# Mutating an antibody Fv against a molybdopterin synthase sulfur carrier subunit

The target, the molybdopterin synthase sulfur carrier subunit from Chloroflexota: MLILAQVWLPSELQSFSNGQQIVDVVGTSVRQIVNNLDLIFPGIRQELYDEELDQIVGSIAVIVDGETSQLGFLEKVNENSEIHFLPAIGGGIHI

The starting antibody Fv: VH: QVQLQQSGAELVRPGASVTLSCKASGYTLTRYSIHWVKQTPVHGLEWIGTISPRFSSTAYNQKFKGKAILTAGKSSSTAYMELRSLTSEDSAVYYCTGRKRFRDYWGQGTLVTVSA VL: DVVMTQTPLSLPVSLGDQASISCRSSQSYYADEISLLLHWYLQKPGQSPNLLIYKGSERASGVPDRFSGSGSGTDFTLKISRVEAEDLGVYFCSQKLNGRMTFGGGTKLEIK

Co-folded model of the target and the binder:
Amino acid sequence: MLILAQVWLPSELQSFSNGQQIVDVVGTSVRQIVNNLDLIFPGIRQELYDEELDQIVGSIAVIVDGETSQLGFLEKVNENSEIHFLPAIGGGIHI
Amino acid sequence: QVQLQQSGAELVRPGASVTLSCKASGYTLTRYSIHWVKQTPVHGLEWIGTISPRFSSTAYNQKFKGKAILTAGKSSSTAYMELRSLTSEDSAVYYCTGRKRFRDYWGQGTLVTVSA
Amino acid sequence: DVVMTQTPLSLPVSLGDQASISCRSSQSYYADEISLLLHWYLQKPGQSPNLLIYKGSERASGVPDRFSGSGSGTDFTLKISRVEAEDLGVYFCSQKLNGRMTFGGGTKLEIK
Repeated sequence: MLILAQVWLPSELQSFSNGQQIVDVVGTSVRQIVNNLDLIFPGIRQELYDEELDQIVGSIAVIVDGETSQLGFLEKVNENSEIHFLPAIGGGIHI
Repeated sequence: QVQLQQSGAELVRPGASVTLSCKASGYTLTRYSIHWVKQTPVHGLEWIGTISPRFSSTAYNQKFKGKAILTAGKSSSTAYMELRSLTSEDSAVYYCTGRKRFRDYWGQGTLVTVSA
Repeated sequence: DVVMTQTPLSLPVSLGDQASISCRSSQSYYADEISLLLHWYLQKPGQSPNLLIYKGSERASGVPDRFSGSGSGTDFTLKISRVEAEDLGVYFCSQKLNGRMTFGGGTKLEIK
């Protein structure tokens, strides 16, 4: 059974989605979510993924179900998980 | 044991505003969104909007932009919906609902009656 | 905008009958995966909606196996193999697509 999560796109990334704020994305890890998000919106992966380091870019914090991810790409994603990608400043999330 | 407890019925006059509440227990508002749904005999169930309380992120059905305003209090574990400039078309039962994993949870509904 | 078209509007039955309710979505998401978004609810008189079927065919906890969901493409069906008195009420299909929830118009299951 496929796992479906909801990605809340920050305004900086909504140009890829033509202004769409929430996107349903299949995946069981943040890595799969980012890859599948790029299949939906080609090019968005480059804003989220550092290929040389094989990790989420250092300027982005990943929030899964209200908690800042410590595992980055390895973070587990569950059915109806809510995922945010937010600018990371000072090693934390500004809200 | 998840419970969404909604505020009681409202009888209000046209042109007024009303704020409905949805208090969550066992459902962590800092982790999960709350959705608001309107029910009338004519239109059935209509999604109004969604709030993700940790970041105060909201998404609205365009039909309800300007009519409904969603907020939340994290410390009180309560989501709120303000309905503005009430008319008879706003008379309805309003539900809050949330989803976690493979379960969903609905409040008991709040009846709003707009009457002169 | 997604439109959920549900038929019939009213479904009179005798207890023990099979019942079948149809739902059509005007739009698909992931052509092979639209069932992931499709859910069925029962609303009994005086109650809030209760989830019966999620992801097109998966029964929610505590839902008897006489309820089954199926479908492909944009067309989905809820079947009740043997209607019982506790099954009476209004059935809704629902789709959550990219954060937006839409609902079918409902089907009232009632005694002939």

The site spanned the target's strands and neighbouring loops. At the start, the heavy chain covered target Trp8 and a largely hydrophobic patch around Ile63 and Leu86, and made polar contacts with Asp65, Glu67, Asn80 and Glu82. The light chain met the target's N-terminus, Glu79 and the strand carrying Asp24. Residues are numbered sequentially along each chain, rather than by an antibody convention.

Every structure and outcome here was computed, and nothing was measured. Each step was built on the running best and compared with it.

1. Heavy-chain p.Arg99Ala + light-chain p.Tyr29Phe + light-chain p.Lys96Asn was predicted to be strongly deleterious. In the starting design, heavy-chain Arg99 rested against target Asn80, light-chain Lys96 grazed Gln6 and Asp24, and light-chain Tyr29 had no persistent partner. The variant could not be placed reliably on the target, and this step alone could not show which mutation was responsible.

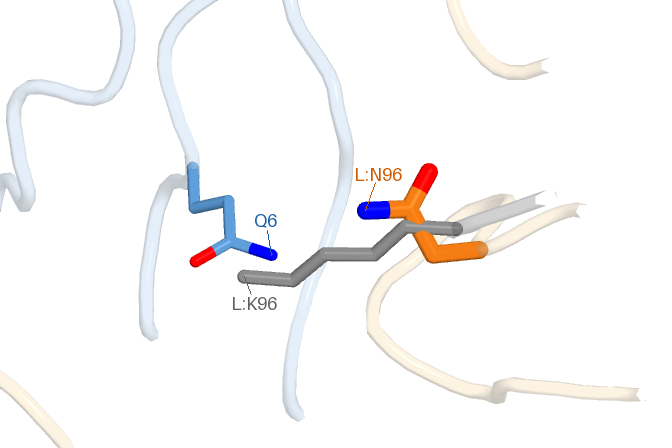
Light-chain p.Lys96Asn beside target Gln6, with the old side chain in gray, the new one in orange and the target in blue. These views use one predicted model apiece and draw its polar contacts as dashes; the text follows the consensus of the predictions, so the two can differ.

2. Light-chain p.Tyr29Arg was predicted to be neutral and was not kept. Neither tyrosine nor arginine held a steady contact from this CDR-L1 position, which may explain why the added charge mattered little. Neighbouring light-chain Tyr30 lost its packing against target Ile40 at no evident cost.

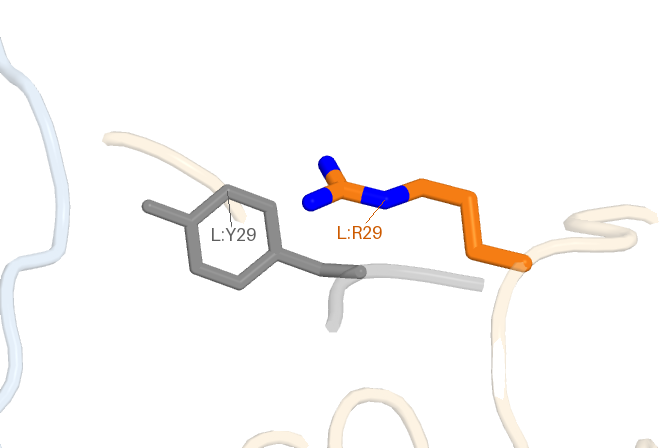
Light-chain p.Tyr29Arg, with the old binder laid onto the new pose and no target residue near enough to draw.

3. Heavy-chain p.Thr30Pro + heavy-chain p.Ser33Leu + light-chain p.Leu97Tyr underperformed badly in silico. Heavy-chain Thr30 and light-chain Leu97 had only brushed target Gly66 and Asp24, respectively, whereas Ser33 had hydrogen-bonded to target Glu82 through both backbone and side chain. Leucine has no hydroxyl to offer, making it a plausible suspect, but the mutations came together and left no dependable pose to inspect.

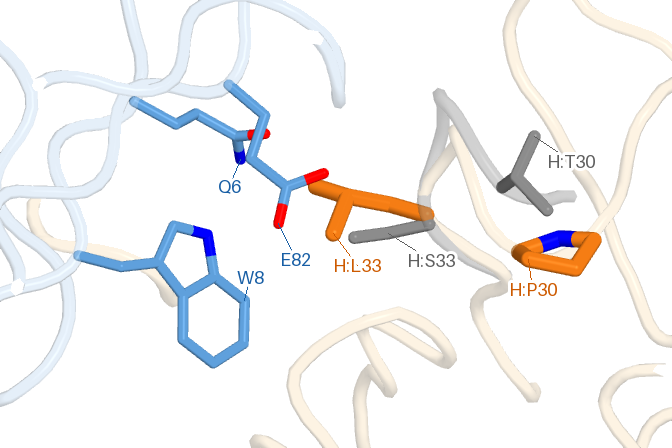
Heavy-chain p.Ser33Leu + p.Thr30Pro, shown with target Gln6, Trp8 and Glu82.

4. On its own, heavy-chain p.Ser33Lys was predicted to impair binding severely. A lysine might seem a natural partner for target Glu82, yet the serine's hydrogen bonds gave way to an uncertain complex. The likely lesson is that a short hydroxyl fitted this spot, while a long side chain could not be accommodated even with a complementary charge.

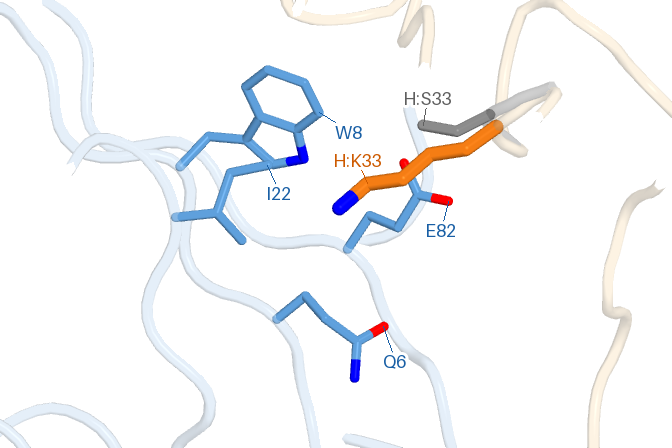
Heavy-chain p.Ser33Lys laid onto the earlier design's pose, among target Gln6, Trp8, Ile22 and Glu82.

5. Heavy-chain p.Ser57Ile + p.Arg99Ala + p.Arg101Gly outperformed the starting design in silico and became the running best. Ile57 kept the contact with target Trp8 using a more hydrophobic side chain, and Ala99 still lay against target Asn80. Gly101 gave up the arginine's packing on target Asn78, retained the backbone hydrogen bond to Asn80 and added a backbone-to-backbone bond with Glu79. Elsewhere, heavy-chain Phe55 traded target His84 for Ile93. Glycine's flexibility and better cover for the tryptophan may both have helped, but their effects were not separated.

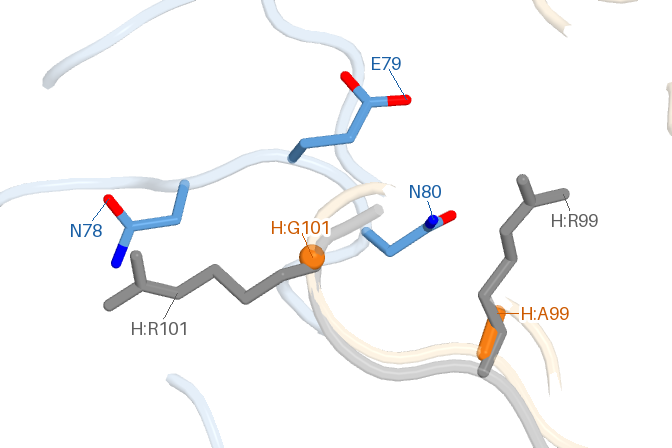
Heavy-chain p.Arg101Gly + p.Arg99Ala alongside target Asn78, Glu79 and Asn80.

6. With heavy-chain p.Phe55Ile, predicted binding was essentially unchanged. Phenylalanine had touched target Ile63, Leu86 and Ile93; isoleucine kept Ile63 and Leu86 and reached His84 and Ile95, while light-chain Tyr30 slipped off target Ile40. This patch seemed to accept hydrophobic bulk with or without an aromatic ring. Phe55 stayed.

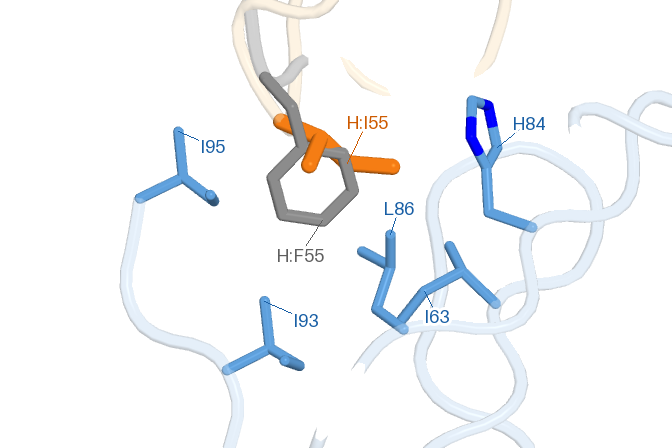
Heavy-chain p.Phe55Ile with target Ile63, His84, Leu86, Ile93 and Ile95.

7. Heavy-chain p.Ser33Asp + p.Ser52His + p.Lys100His was predicted to be highly deleterious. Ser33 had bonded to target Glu82, Ser52 had sat against Trp8, and Lys100 had skimmed Asn80. No convincing pose emerged for the variant. Aspartate could have repelled Glu82 and histidine could have crowded Trp8, though neither mutation was tested alone.

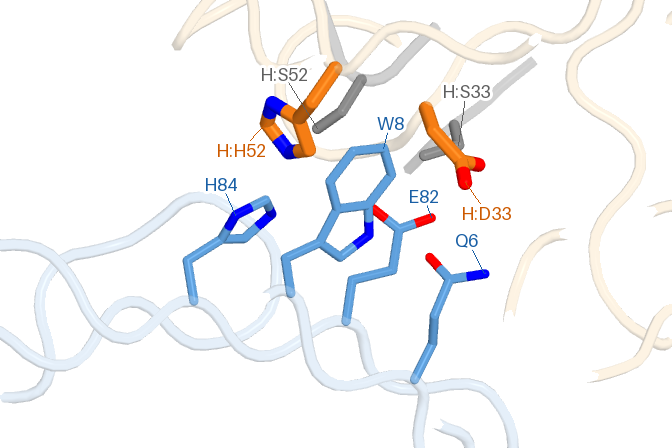
Heavy-chain p.Ser33Asp + p.Ser52His near target Gln6, Trp8, Glu82 and His84.

8. Heavy-chain p.Ser52Arg + light-chain p.Tyr29Pro + light-chain p.Gly99Leu underperformed the running best by a wide margin in silico, and its placement was unreliable. Arginine added bulk where serine had met target Trp8, as did leucine where glycine had lain near target Gln6, Ile22 and Asp24. Light-chain Tyr29, unengaged at the start, packed against target Leu4 and Asp24 in the running best and hydrogen-bonded to the Asp24 backbone, a role proline would struggle to fill. Any of these mutations could have contributed.

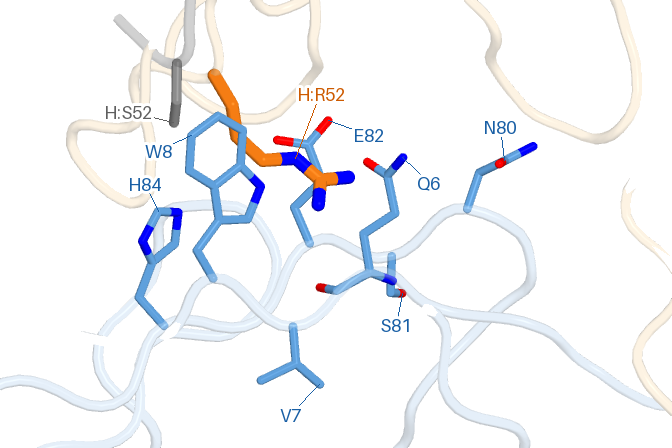
Heavy-chain p.Ser52Arg laid onto the earlier design's pose, with target residues including Gln6, Trp8, Glu82 and His84.

9. Light-chain p.Lys96Arg made no appreciable difference in silico and was not carried forward. Lysine had lightly touched target Gln6 and Asp24, while arginine grazed only Asp24, and heavy-chain Arg31 lost its packing against target Glu67. The swap preserved a long, positively charged side chain, which may be why it was tolerated.

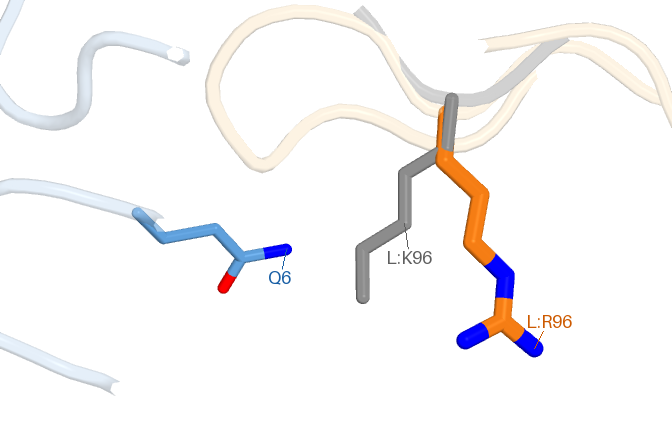
Light-chain p.Lys96Arg next to target Gln6.

10. Light-chain p.Gly99Arg was predicted to impair binding sharply. This CDR-L3 glycine had made only glancing contact with target Gln6, Ile22 and Asp24, yet its replacement left no trustworthy pose. There may have been no room for a side chain, or the loop may have needed a backbone shape that favors glycine. Either reading would also fit the leucine in step 8.

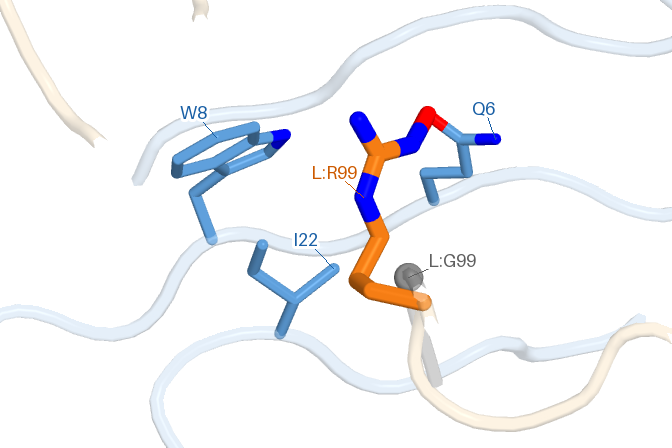
Light-chain p.Gly99Arg with target Gln6, Trp8 and Ile22.

11. Taken alone, light-chain p.Lys96Asn was predicted to be strongly deleterious. Asparagine lost the faint contact with target Gln6 and still brushed Asp24, just as arginine had, so the contacts did not explain the drop. Positive charge or side-chain length may have mattered, near the acidic Asp24 or within the antibody itself. This mutation could have been enough to account for step 1.

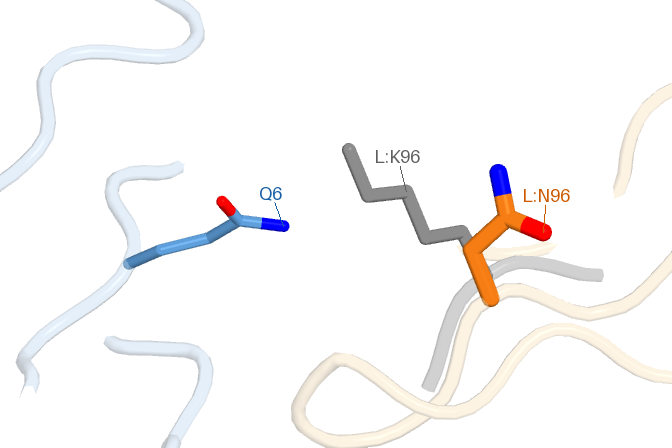
Light-chain p.Lys96Asn, drawn with target Gln6.

12. Heavy-chain p.Arg31Tyr + light-chain p.Asn98Arg + light-chain p.Gly99Asp underperformed heavily in silico. Arg31 had formed a salt bridge with target Glu67 and a hydrogen bond to the Asp65 backbone. Asn98 had hydrogen-bonded to target Gln20 and Asp24 and leaned on Val23. The variant, which had no well-defined pose, removed the salt bridge's positive charge, altered that polar network and replaced the sensitive glycine with an acid near Asp24. The share of each was unknown.

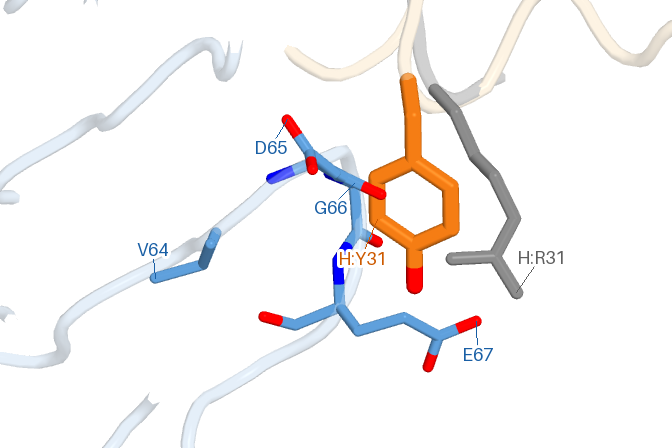
Heavy-chain p.Arg31Tyr laid onto the earlier design's pose, beside target Val64, Asp65, Gly66 and Glu67.

13. Heavy-chain p.Thr50Ile was predicted to improve binding greatly, and the variant became the running best. Both residues packed against target Trp8, and both branch close to the backbone, but isoleucine carries hydrocarbon where threonine has a hydroxyl. It probably gave the indole ring a fuller nonpolar surface to rest on. Heavy-chain Phe55 also regained target His84 and let go of Ile93.

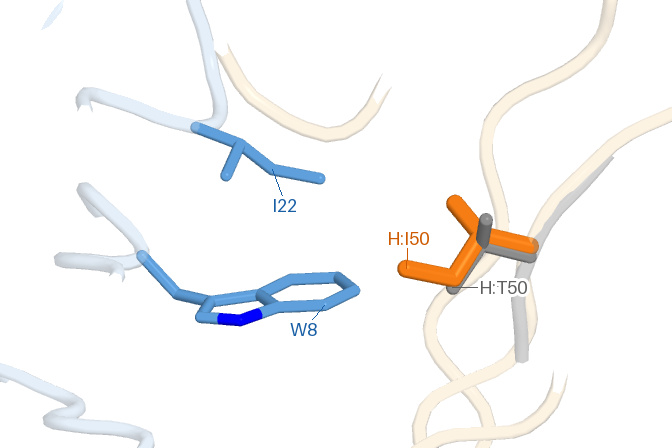
Heavy-chain p.Thr50Ile beside target Trp8 and Ile22.

14. The prediction for heavy-chain p.Arg54Gln was neutral. Glutamine kept the arginine's hydrogen bond to the backbone of target Gly66 and also packed against that residue. A backbone partner does not require a charged side chain, so hydrogen-bonding ability may have been sufficient here. The running best retained Arg54.

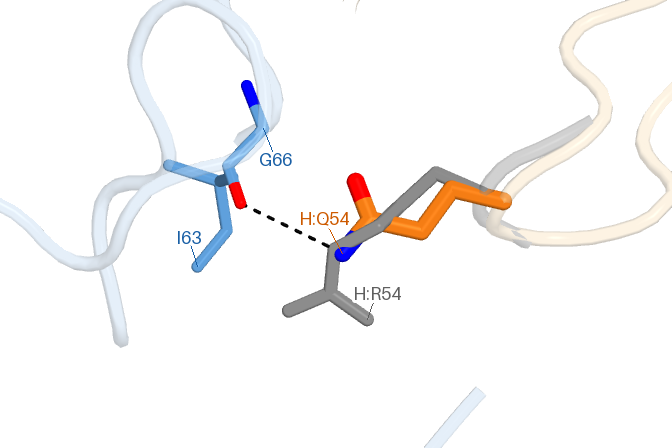
Heavy-chain p.Arg54Gln with target Ile63 and Gly66.

15. Light-chain p.Tyr54Lys was predicted to be deleterious. This framework tyrosine had lain against target Met1, whereas lysine found no lasting contact. Heavy-chain Phe102 also lost Met1, although heavy-chain Tyr32 gained packing against target Glu82. The aromatic rings of Tyr54 and Phe102 seemed to hold the methionine together, a job poorly suited to a flexible, charged side chain.

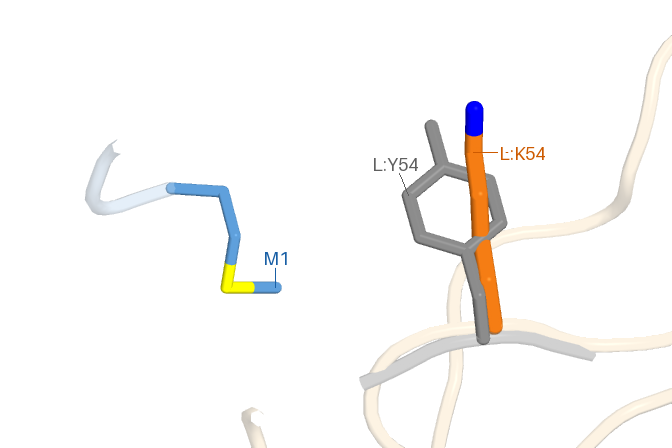
Light-chain p.Tyr54Lys near target Met1.

16. Heavy-chain p.Ile50Thr + p.Ala99Arg + p.Phe102Asp was predicted to impair binding substantially. The restored Thr50 and Arg99 still met target Trp8 and Asn80, but Asp102 kept none of phenylalanine's contacts with target Met1, Ile3 and Glu79. Heavy-chain Arg31 lost its packing on target Asp65 and Glu67, and its salt bridge passed to heavy-chain Arg54. Heavy-chain Phe55 and Ile57 picked up target Ile93 and His84, respectively. An acid facing nonpolar residues and Glu79 was probably unfavorable, but its cost could not be separated from that of the reversions.

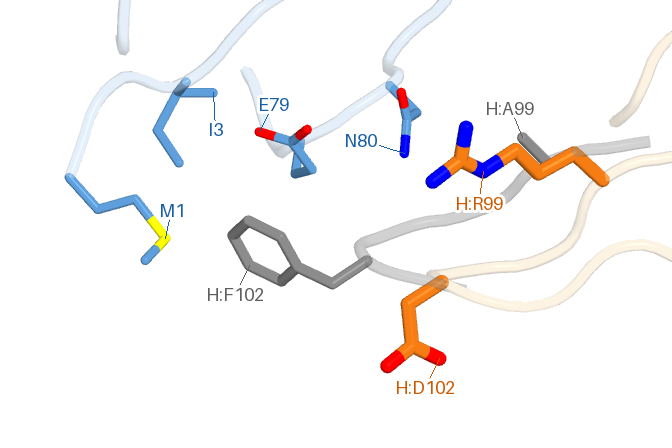
Heavy-chain p.Phe102Asp + p.Ala99Arg with target Met1, Ile3, Glu79 and Asn80.

17. Heavy-chain p.Ile50Thr + light-chain p.Tyr30Asn + light-chain p.Ser35Ile greatly underperformed in silico. Thr50 still touched target Trp8, Asn30 lost the tyrosine's marginal contact with target Ile40, and light-chain position 35 remained unengaged. Heavy-chain Phe55 again exchanged target His84 for Ile93, heavy-chain Ala59 reached Trp8, and light-chain Asn98 lost target Ile22. Undoing step 13 was the simplest explanation, though the light-chain mutations may have added to the loss.

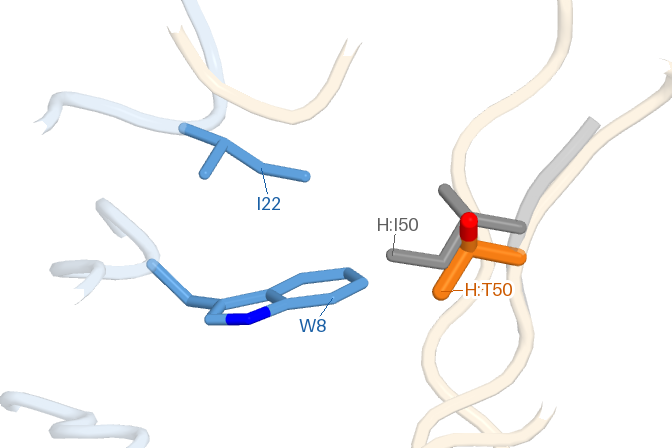
Heavy-chain p.Ile50Thr, shown with target Trp8 and Ile22.

The overall best was the design from step 13, carrying heavy-chain p.Thr50Ile + p.Ser57Ile + p.Arg99Ala + p.Arg101Gly. It far outperformed the starting design in silico, and its interface was predicted with confidence.

Its sequence: VH: QVQLQQSGAELVRPGASVTLSCKASGYTLTRYSIHWVKQTPVHGLEWIGIISPRFSITAYNQKFKGKAILTAGKSSSTAYMELRSLTSEDSAVYYCTGAKGFRDYWGQGTLVTVSA VL: DVVMTQTPLSLPVSLGDQASISCRSSQSYYADEISLLLHWYLQKPGQSPNLLIYKGSERASGVPDRFSGSGSGTDFTLKISRVEAEDLGVYFCSQKLNGRMTFGGGTKLEIK

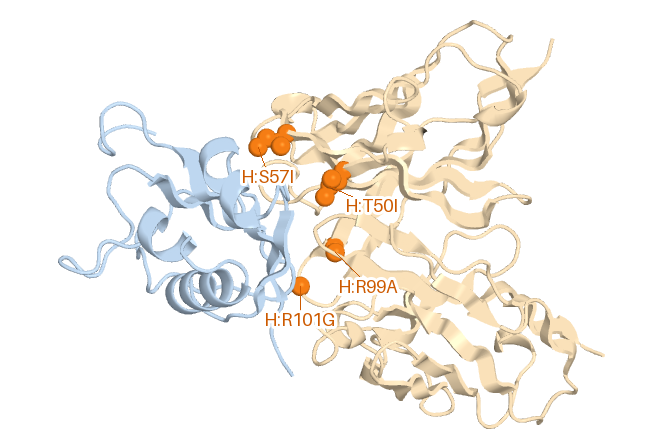
The whole final complex, with the target in pale blue, the binder in pale orange and side chains that differ from the start as orange spheres.

Against this target, the predictions favored nonpolar cover for Trp8. Isoleucine at heavy-chain position 50 had the clearest support, while heavy-chain Ile57 arrived in a group with Ala99 and Gly101, the small CDR-H3 residues beside target Glu79 and Asn80. Heavy-chain position 55 accepted either phenylalanine or isoleucine over target Ile63 and Leu86. Around target Met1, the favored designs kept the aromatic light-chain Tyr54 and heavy-chain Phe102.

The favored polar contacts paired heavy-chain Ser33 with target Glu82, heavy-chain Arg31 with Asp65 and Glu67, light-chain Lys55 with Glu79, and light-chain Asn98 with Asp24. Of these, only Ser33 was mutated alone. Arginine or glutamine served at heavy-chain position 54, and lysine or arginine at light-chain position 96.

The predictions argued against lysine at heavy-chain position 33 or light-chain position 54, asparagine at light-chain position 96, and arginine at light-chain position 99. More broadly, they favored keeping heavy-chain Ser33 and light-chain Gly99 small, and probably heavy-chain Ser52 too, although it was only ever changed alongside other residues.